# Shaping a minibinder against a DUF5348 protein

A phenylalanine, large and oily, sat in a short loop between two strands of the target, a DUF5348 domain-containing protein from Ktedonobacteraceae. Its neighbours included a valine, a histidine and an arginine.

Target sequence: MINQHEGGLSPGVLRYNTHHHKLQLNGQLLTPEVWIEICVFHRWIPGQVQSDAAGWYLQTRNHIGIRLRAGLTARVYVAQSPSCQETPLP

Starting minibinder, 94 residues: SKLVRKIKRLIKKLQKLFKEVKEGKRESVPEEVMEEAFENMLKLKSYKDRMEVYDEVYEVLEDYKKYMVKKGNAKIARGLAFILSVIPIPPPSQ

Co-folded model of the target and the binder:
Amino acid sequence: MINQHEGGLSPGVLRYNTHHHKLQLNGQLLTPEVWIEICVFHRWIPGQVQSDAAGWYLQTRNHIGIRLRAGLTARVYVAQSPSCQETPLP
Amino acid sequence: SKLVRKIKRLIKKLQKLFKEVKEGKRESVPEEVMEEAFENMLKLKSYKDRMEVYDEVYEVLEDYKKYMVKKGNAKIARGLAFILSVIPIPPPSQ
């Protein structure tokens, strides 16, 4: 849970920054080895941002890569103790 | 190999459902079948197994996308273009 940085936990859409040649999420440039999650089939898939000669990709478990590009829904990786598990008003 | 067999059954199911779409018996292939194939592909550990199923999944989805482009269904075609772009198991890179 990041109360002071709720924007960093909120899902956003990846955008490409042409000046820095990097993707950005919620106004933050994404650099190699940063952890994010992307939404595919309504599921969050965690991985590390990486780059190679073909561009940017997400390195997931089992050494599987998924190409990253503008338009993907993503969020910054949250510590395993998510704030959204605080009891909601029943 | 158990996971490969499961994915191959899902591929055959995708092919059958796509045939039904071509025959006008179904509007579209259910997203859940594509989702299940995607999730199982994320679990493959063997490079050989990943490459074996990757080509088959890519081909059936690419054919389905081409069909939907031809029929003018831009919404489904765009969804398939997205799915094709995120199929796990990148080509080998240097």

Every structure and outcome here came from a computer prediction, and none was measured in an experiment. Each step altered the best design so far, called the parent, and every change was to the binder. The starting design could not be placed reliably on the target.

## Helix 2 and the binder's loops

In step 1, the E35D, F38I and R50Y variant had a weaker predicted bond with the target than the parent. The changes shortened an acid and removed an aromatic ring on helix 2, and replaced a positive charge on helix 3. Neither design docked convincingly, so contacts could not explain the loss.

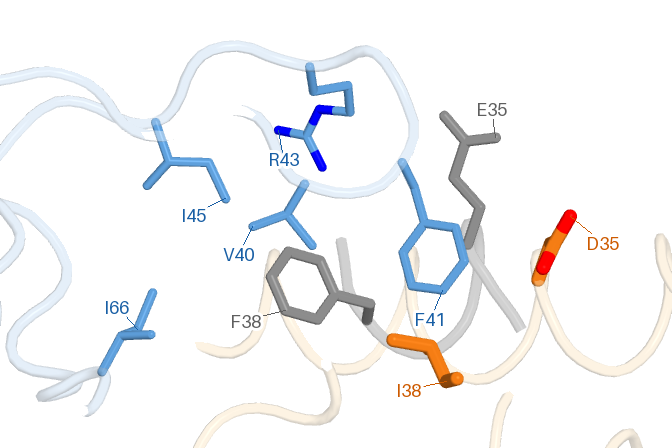
F38I and E35D near target V40, F41 and R43, with old side chains gray, new ones orange and target residues blue. Only one of the repeated predictions is pictured each time, with dashes for its possible hydrogen bonds; the discussion ignores those that don't recur across predictions.

Relative to the parent, L44V and S93Y in step 2 made a roughly equivalent predicted binder. The new loop residues only grazed the target, V44 at I64 and Y93 at D52. Neither was kept.

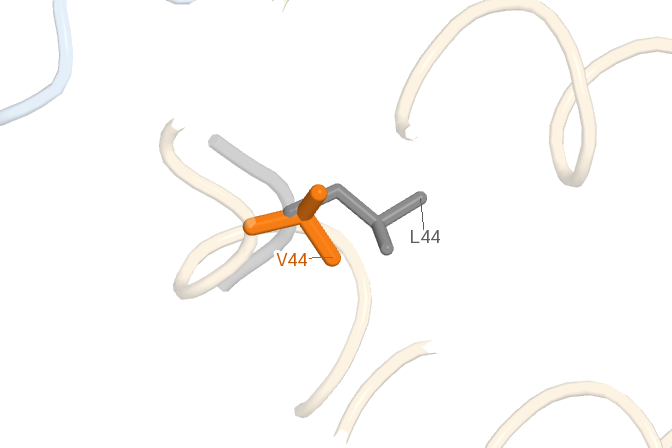
The binder's L44V change, with no target residue near enough to draw.

The outcome of F38M, L42A and F82L in step 3 was a less stable modelled complex. All three reduced hydrophobic bulk, on helices 2 and 4, but without a trustworthy pose the cause stayed unknown.

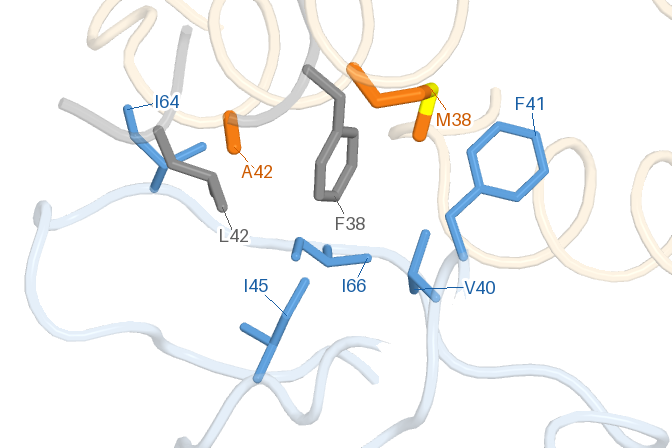
F38M and L42A with target V40, F41, I45, I64 and I66.

Step 4, with E31D, E35I and F38Q, was worth a look because it impaired predicted binding. Again there were no dependable contacts to read. Every variant that replaced binder F38 had fared worse, hinting that its ring mattered, although it was never changed alone.

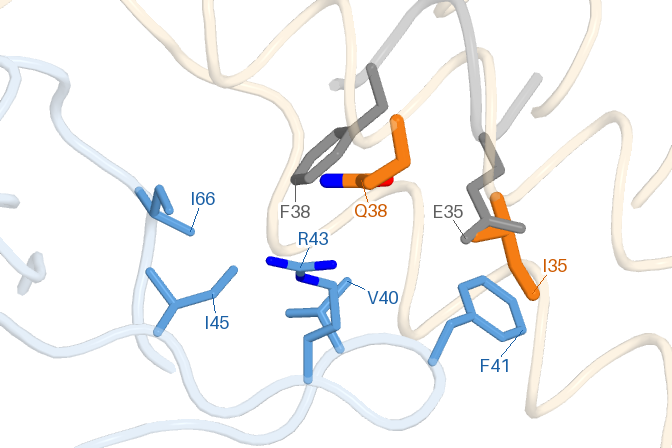
F38Q and E35I with target V40, F41, R43, I45 and I66.

## The binder's strand and target G65

In step 5, between the parent and the I87K variant, the better predicted binder was the variant, by far. The design now had a well-defined pose. K87, on the binder's strand, formed a salt bridge with target D52, lay against Y57, G65 and R67, and made a backbone hydrogen bond with G65.

Lysine offers a long hydrocarbon stem for packing and a charged tip that isoleucine lacks. Reaching D52 probably outweighed the repulsion from nearby R67. This variant became the parent.

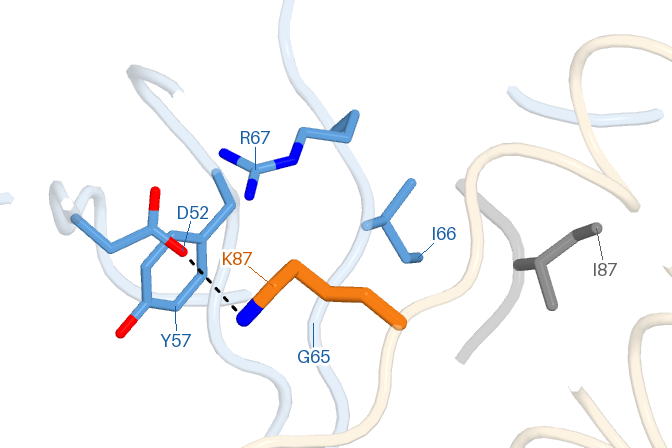
I87K, with the binders superimposed, beside target D52, Y57, G65 and R67.

Computed for G79M, K87Y and I89L in step 6 was far weaker binding, with no reliable pose left. In the parent, G79 had skimmed target F41, and I89 had rested on target Y57, Q59 and H63 through G65. Tyrosine could not preserve the salt bridge to D52, a plausible cause, though added bulk at 79 or altered branching at 89 may have contributed.

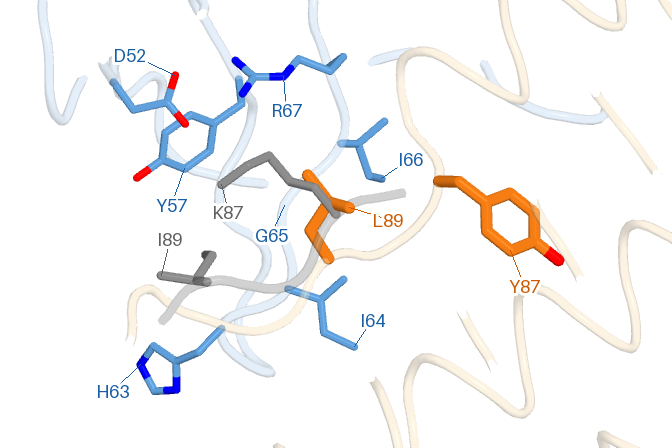
I89L and K87Y, with the binders superimposed, beside target D52, Y57, H63 and R67.

## Helix 4 and its surroundings

In the K43Y and F82Y variant of step 7, the predicted bond with the target was far weaker than in the parent. Binder Y43 leaned on target N62, which lysine had only brushed. Residue 82 left target V40 and F41, stayed on L72, and hydrogen-bonded to the backbone of C39 and T73. The K87 salt bridge and the backbone bond from binder S85 to target R67 disappeared, probably costing more than the new contacts supplied.

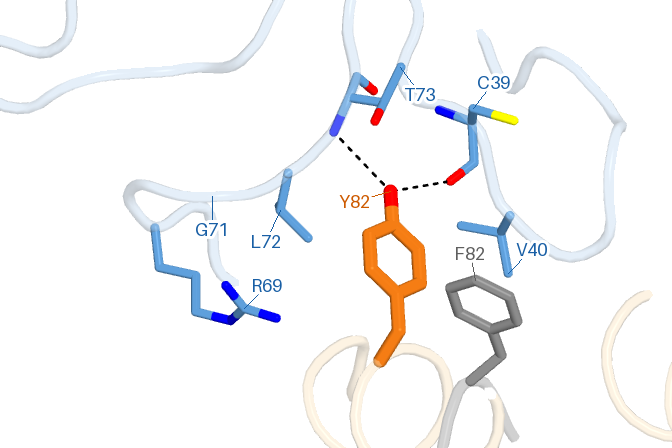
F82Y, with the binders superimposed, near target C39, V40, L72 and T73.

Relative to the parent, E39L, F82Y and S85A in step 8 made a better predicted binder, and all three were carried forward. Binder L39 still lay against target R43, without glutamate's salt bridge. A85 kept the backbone bond to target R67, which needs no serine hydroxyl.

This time Y82 stayed on target V40 and F41 and hydrogen-bonded to E86, while binder A74 and R78 gained contacts with target L89 and E86. F82Y had now appeared in both a loss and a gain, so its effect may have depended on the accompanying changes.

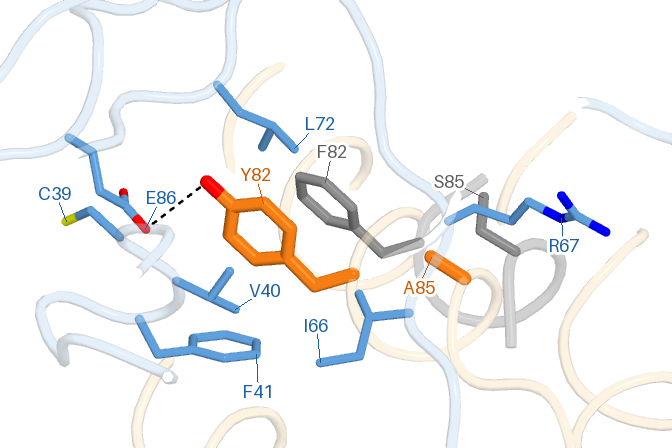
F82Y and S85A with target V40, F41, R67 and E86.

## Around the target's H63 loop

The outcome of R78F and I89H in step 9 was a greatly destabilized modelled complex. Binder R78 had formed a salt bridge with target E86, bonded to the T87 backbone and touched L89, whereas phenylalanine merely grazed R69. Binder H89 kept target Y57, Q59 and H63 as neighbours but lost I64, G65 and the backbone bond to H63. A polar ring may have fitted there less well than an aliphatic side chain.

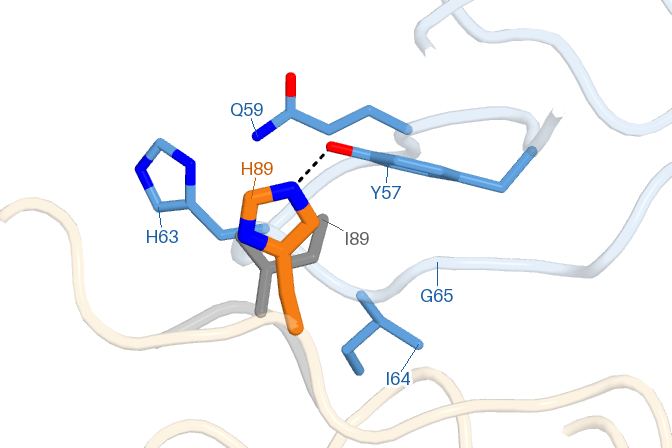
I89H with target Y57, Q59, H63, I64 and G65.

R50I and I89V, in step 10, deserved attention because they improved predicted binding. On helix 3, residue 50 gave up a hydrogen bond to the target's N62 backbone and packed against H63 as well as I64. The smaller V89 lost target Q59 and G65 but retained Y57, I64 and the backbone bond to H63.

Binder Y47 also met target H63, and K45 met R61 despite their like charges. Compact hydrophobic side chains may have let the binder settle around this loop. Both changes entered the parent, their separate contributions unknown.

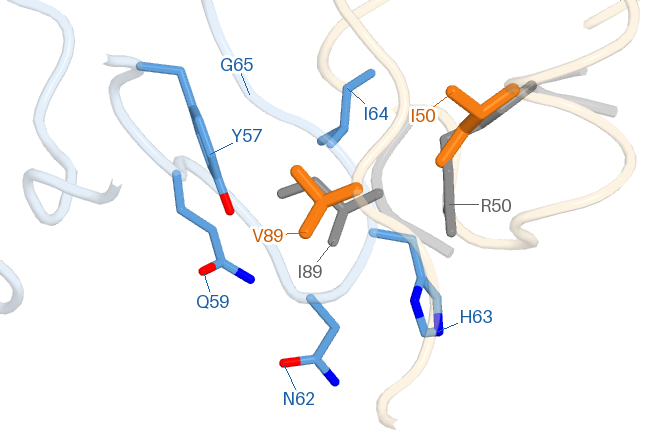
I89V and R50I with target Y57, N62, H63 and I64.

## Helices 2 and 4 across the target's face

Of the parent and the K43V and A74I variant in step 11, the better predicted binder was the parent, by a wide margin. Residue 43 made only glancing contacts before and after. Binder A74 had sat against target L89, but isoleucine found no lasting partner. The pose shifted, and binder F38 and L42 lost target I66. Both new side chains branch close to the backbone, which may have suited their helices poorly.

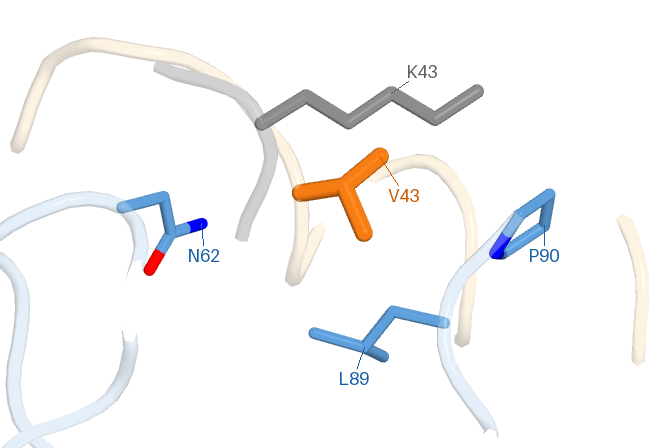
K43V with target N62, L89 and P90.

For E35P, in step 12, the computation gave far weaker binding. Binder E35 had touched target F41 and formed a salt bridge with R43. Proline kept only F41, and binder F38 lost target V40 and I66. Proline removes both the charge and a backbone hydrogen bond donor, so lost attraction and a distorted helix were both plausible causes.

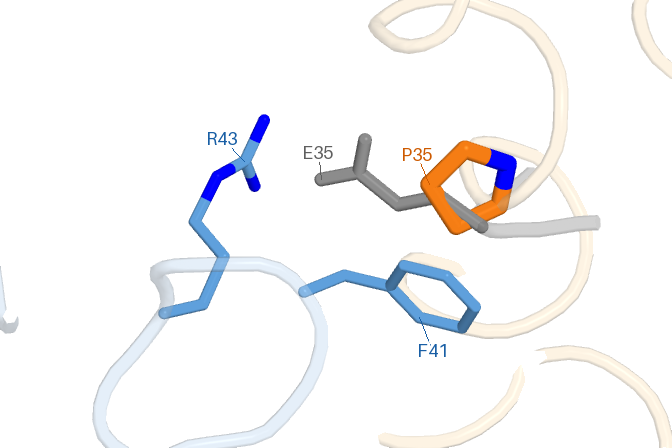
E35P with target F41 and R43.

With K43L, L44W and I50T in step 13, the predicted bond was far weaker than in the parent. Binder L43 reached target I45 and N62, W44 remained as marginal as leucine had been, and T50 kept target I64 but lost H63. The binder shifted and F38 again left target I66, suggesting that the new contacts came at the expense of a better arrangement.

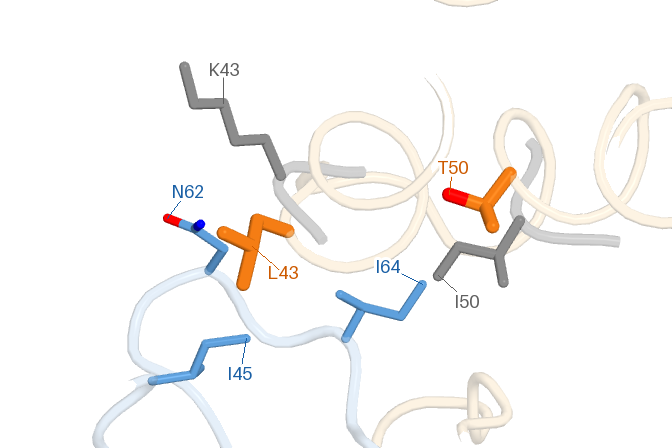
K43L and I50T, with the binders superimposed, near target I45, N62 and I64.

Relative to the parent, R78Q in step 14 made an approximately equivalent predicted binder and was not adopted. Glutamine held none of arginine's contacts with target E86, T87 and L89, so these were apparently dispensable, salt bridge included. That made I89H the likelier culprit in step 9, although phenylalanine at 78 could have done harm of its own.

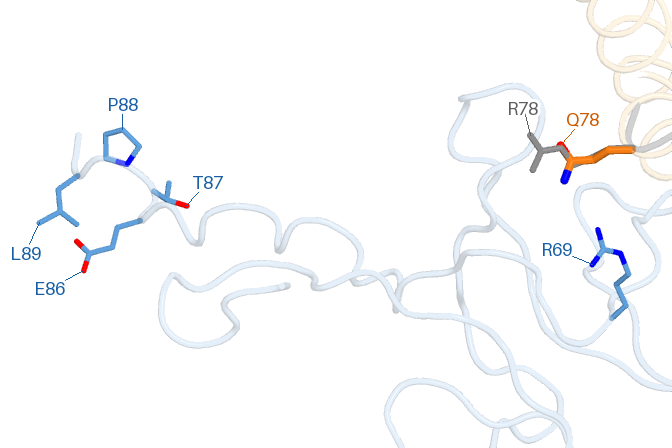
R78Q with target R69, E86, T87 and L89.

The outcome of M34Y, L39W and R78M in step 15 was a much less stable modelled complex. Binder Y34 lost methionine's contact with target F41, while W39 spread from target R43 onto F41 and I45, and the E35 salt bridge broke. M78 had no steady contact, but neither had Q78, so the bulky rings on helix 2 seemed the more probable cause.

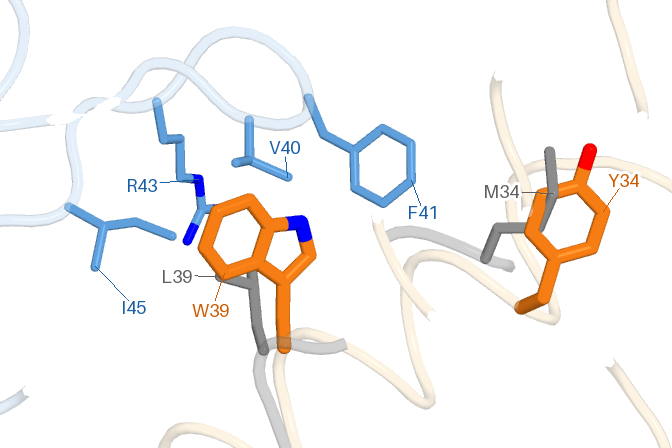
L39W and M34Y with target V40, F41, R43 and I45.

E35M and L39E, in step 16, merited a look because they sharply impaired predicted binding. M35 lay against target V40, F41 and R43, and the salt bridge to R43 moved from binder position 35 to 39. Meanwhile binder F38 lost target V40 and F41, and L42 lost I66. A bridge made one helical turn away apparently could not compensate for that disturbed packing.

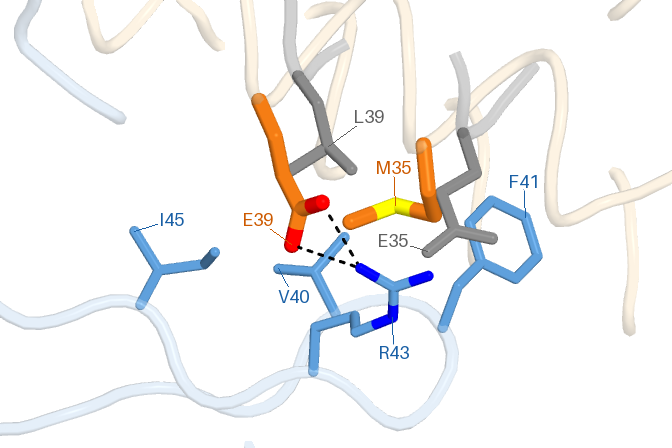
E35M and L39E with target V40, F41, R43 and I45.

## The whole interface

The best design came from step 10 and carried E39L, R50I, F82Y, S85A, I87K and I89V. Its interface was confidently modelled, and its predicted binding was far better than that of the start.

Final sequence: SKLVRKIKRLIKKLQKLFKEVKEGKRESVPEEVMEEAFLNMLKLKSYKDIMEVYDEVYEVLEDYKKYMVKKGNAKIARGLAYILAVKPVPPPSQ

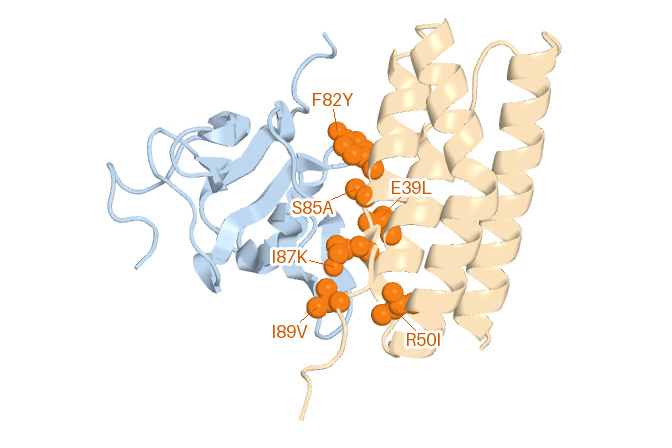
The final complex, with the target pale blue, the binder pale orange and side chains that differ from the start as orange spheres.

The predictions most clearly favored lysine at binder position 87, reaching target D52 while its backbone paired with G65. Flanking backbone bonds joined binder A85 to target R67 and V89 to H63. Around target H63 and I64, the favored combination was aliphatic, with isoleucine at 50 and valine at 89.

At target V40, F41 and I66, the predictions favored a hydrophobic cover of binder M34, F38, L42 and Y82, with E35 alongside to meet target R43. Position 78 tolerated the loss of its charge. Proline at 35 was the clearest thing to avoid. Less certainly, because these changes came in groups, the predictions also disfavored replacing F38 or K43, adding large rings at 34 and 39, enlarging A74, and placing polar threonine at 50 or histidine at 89.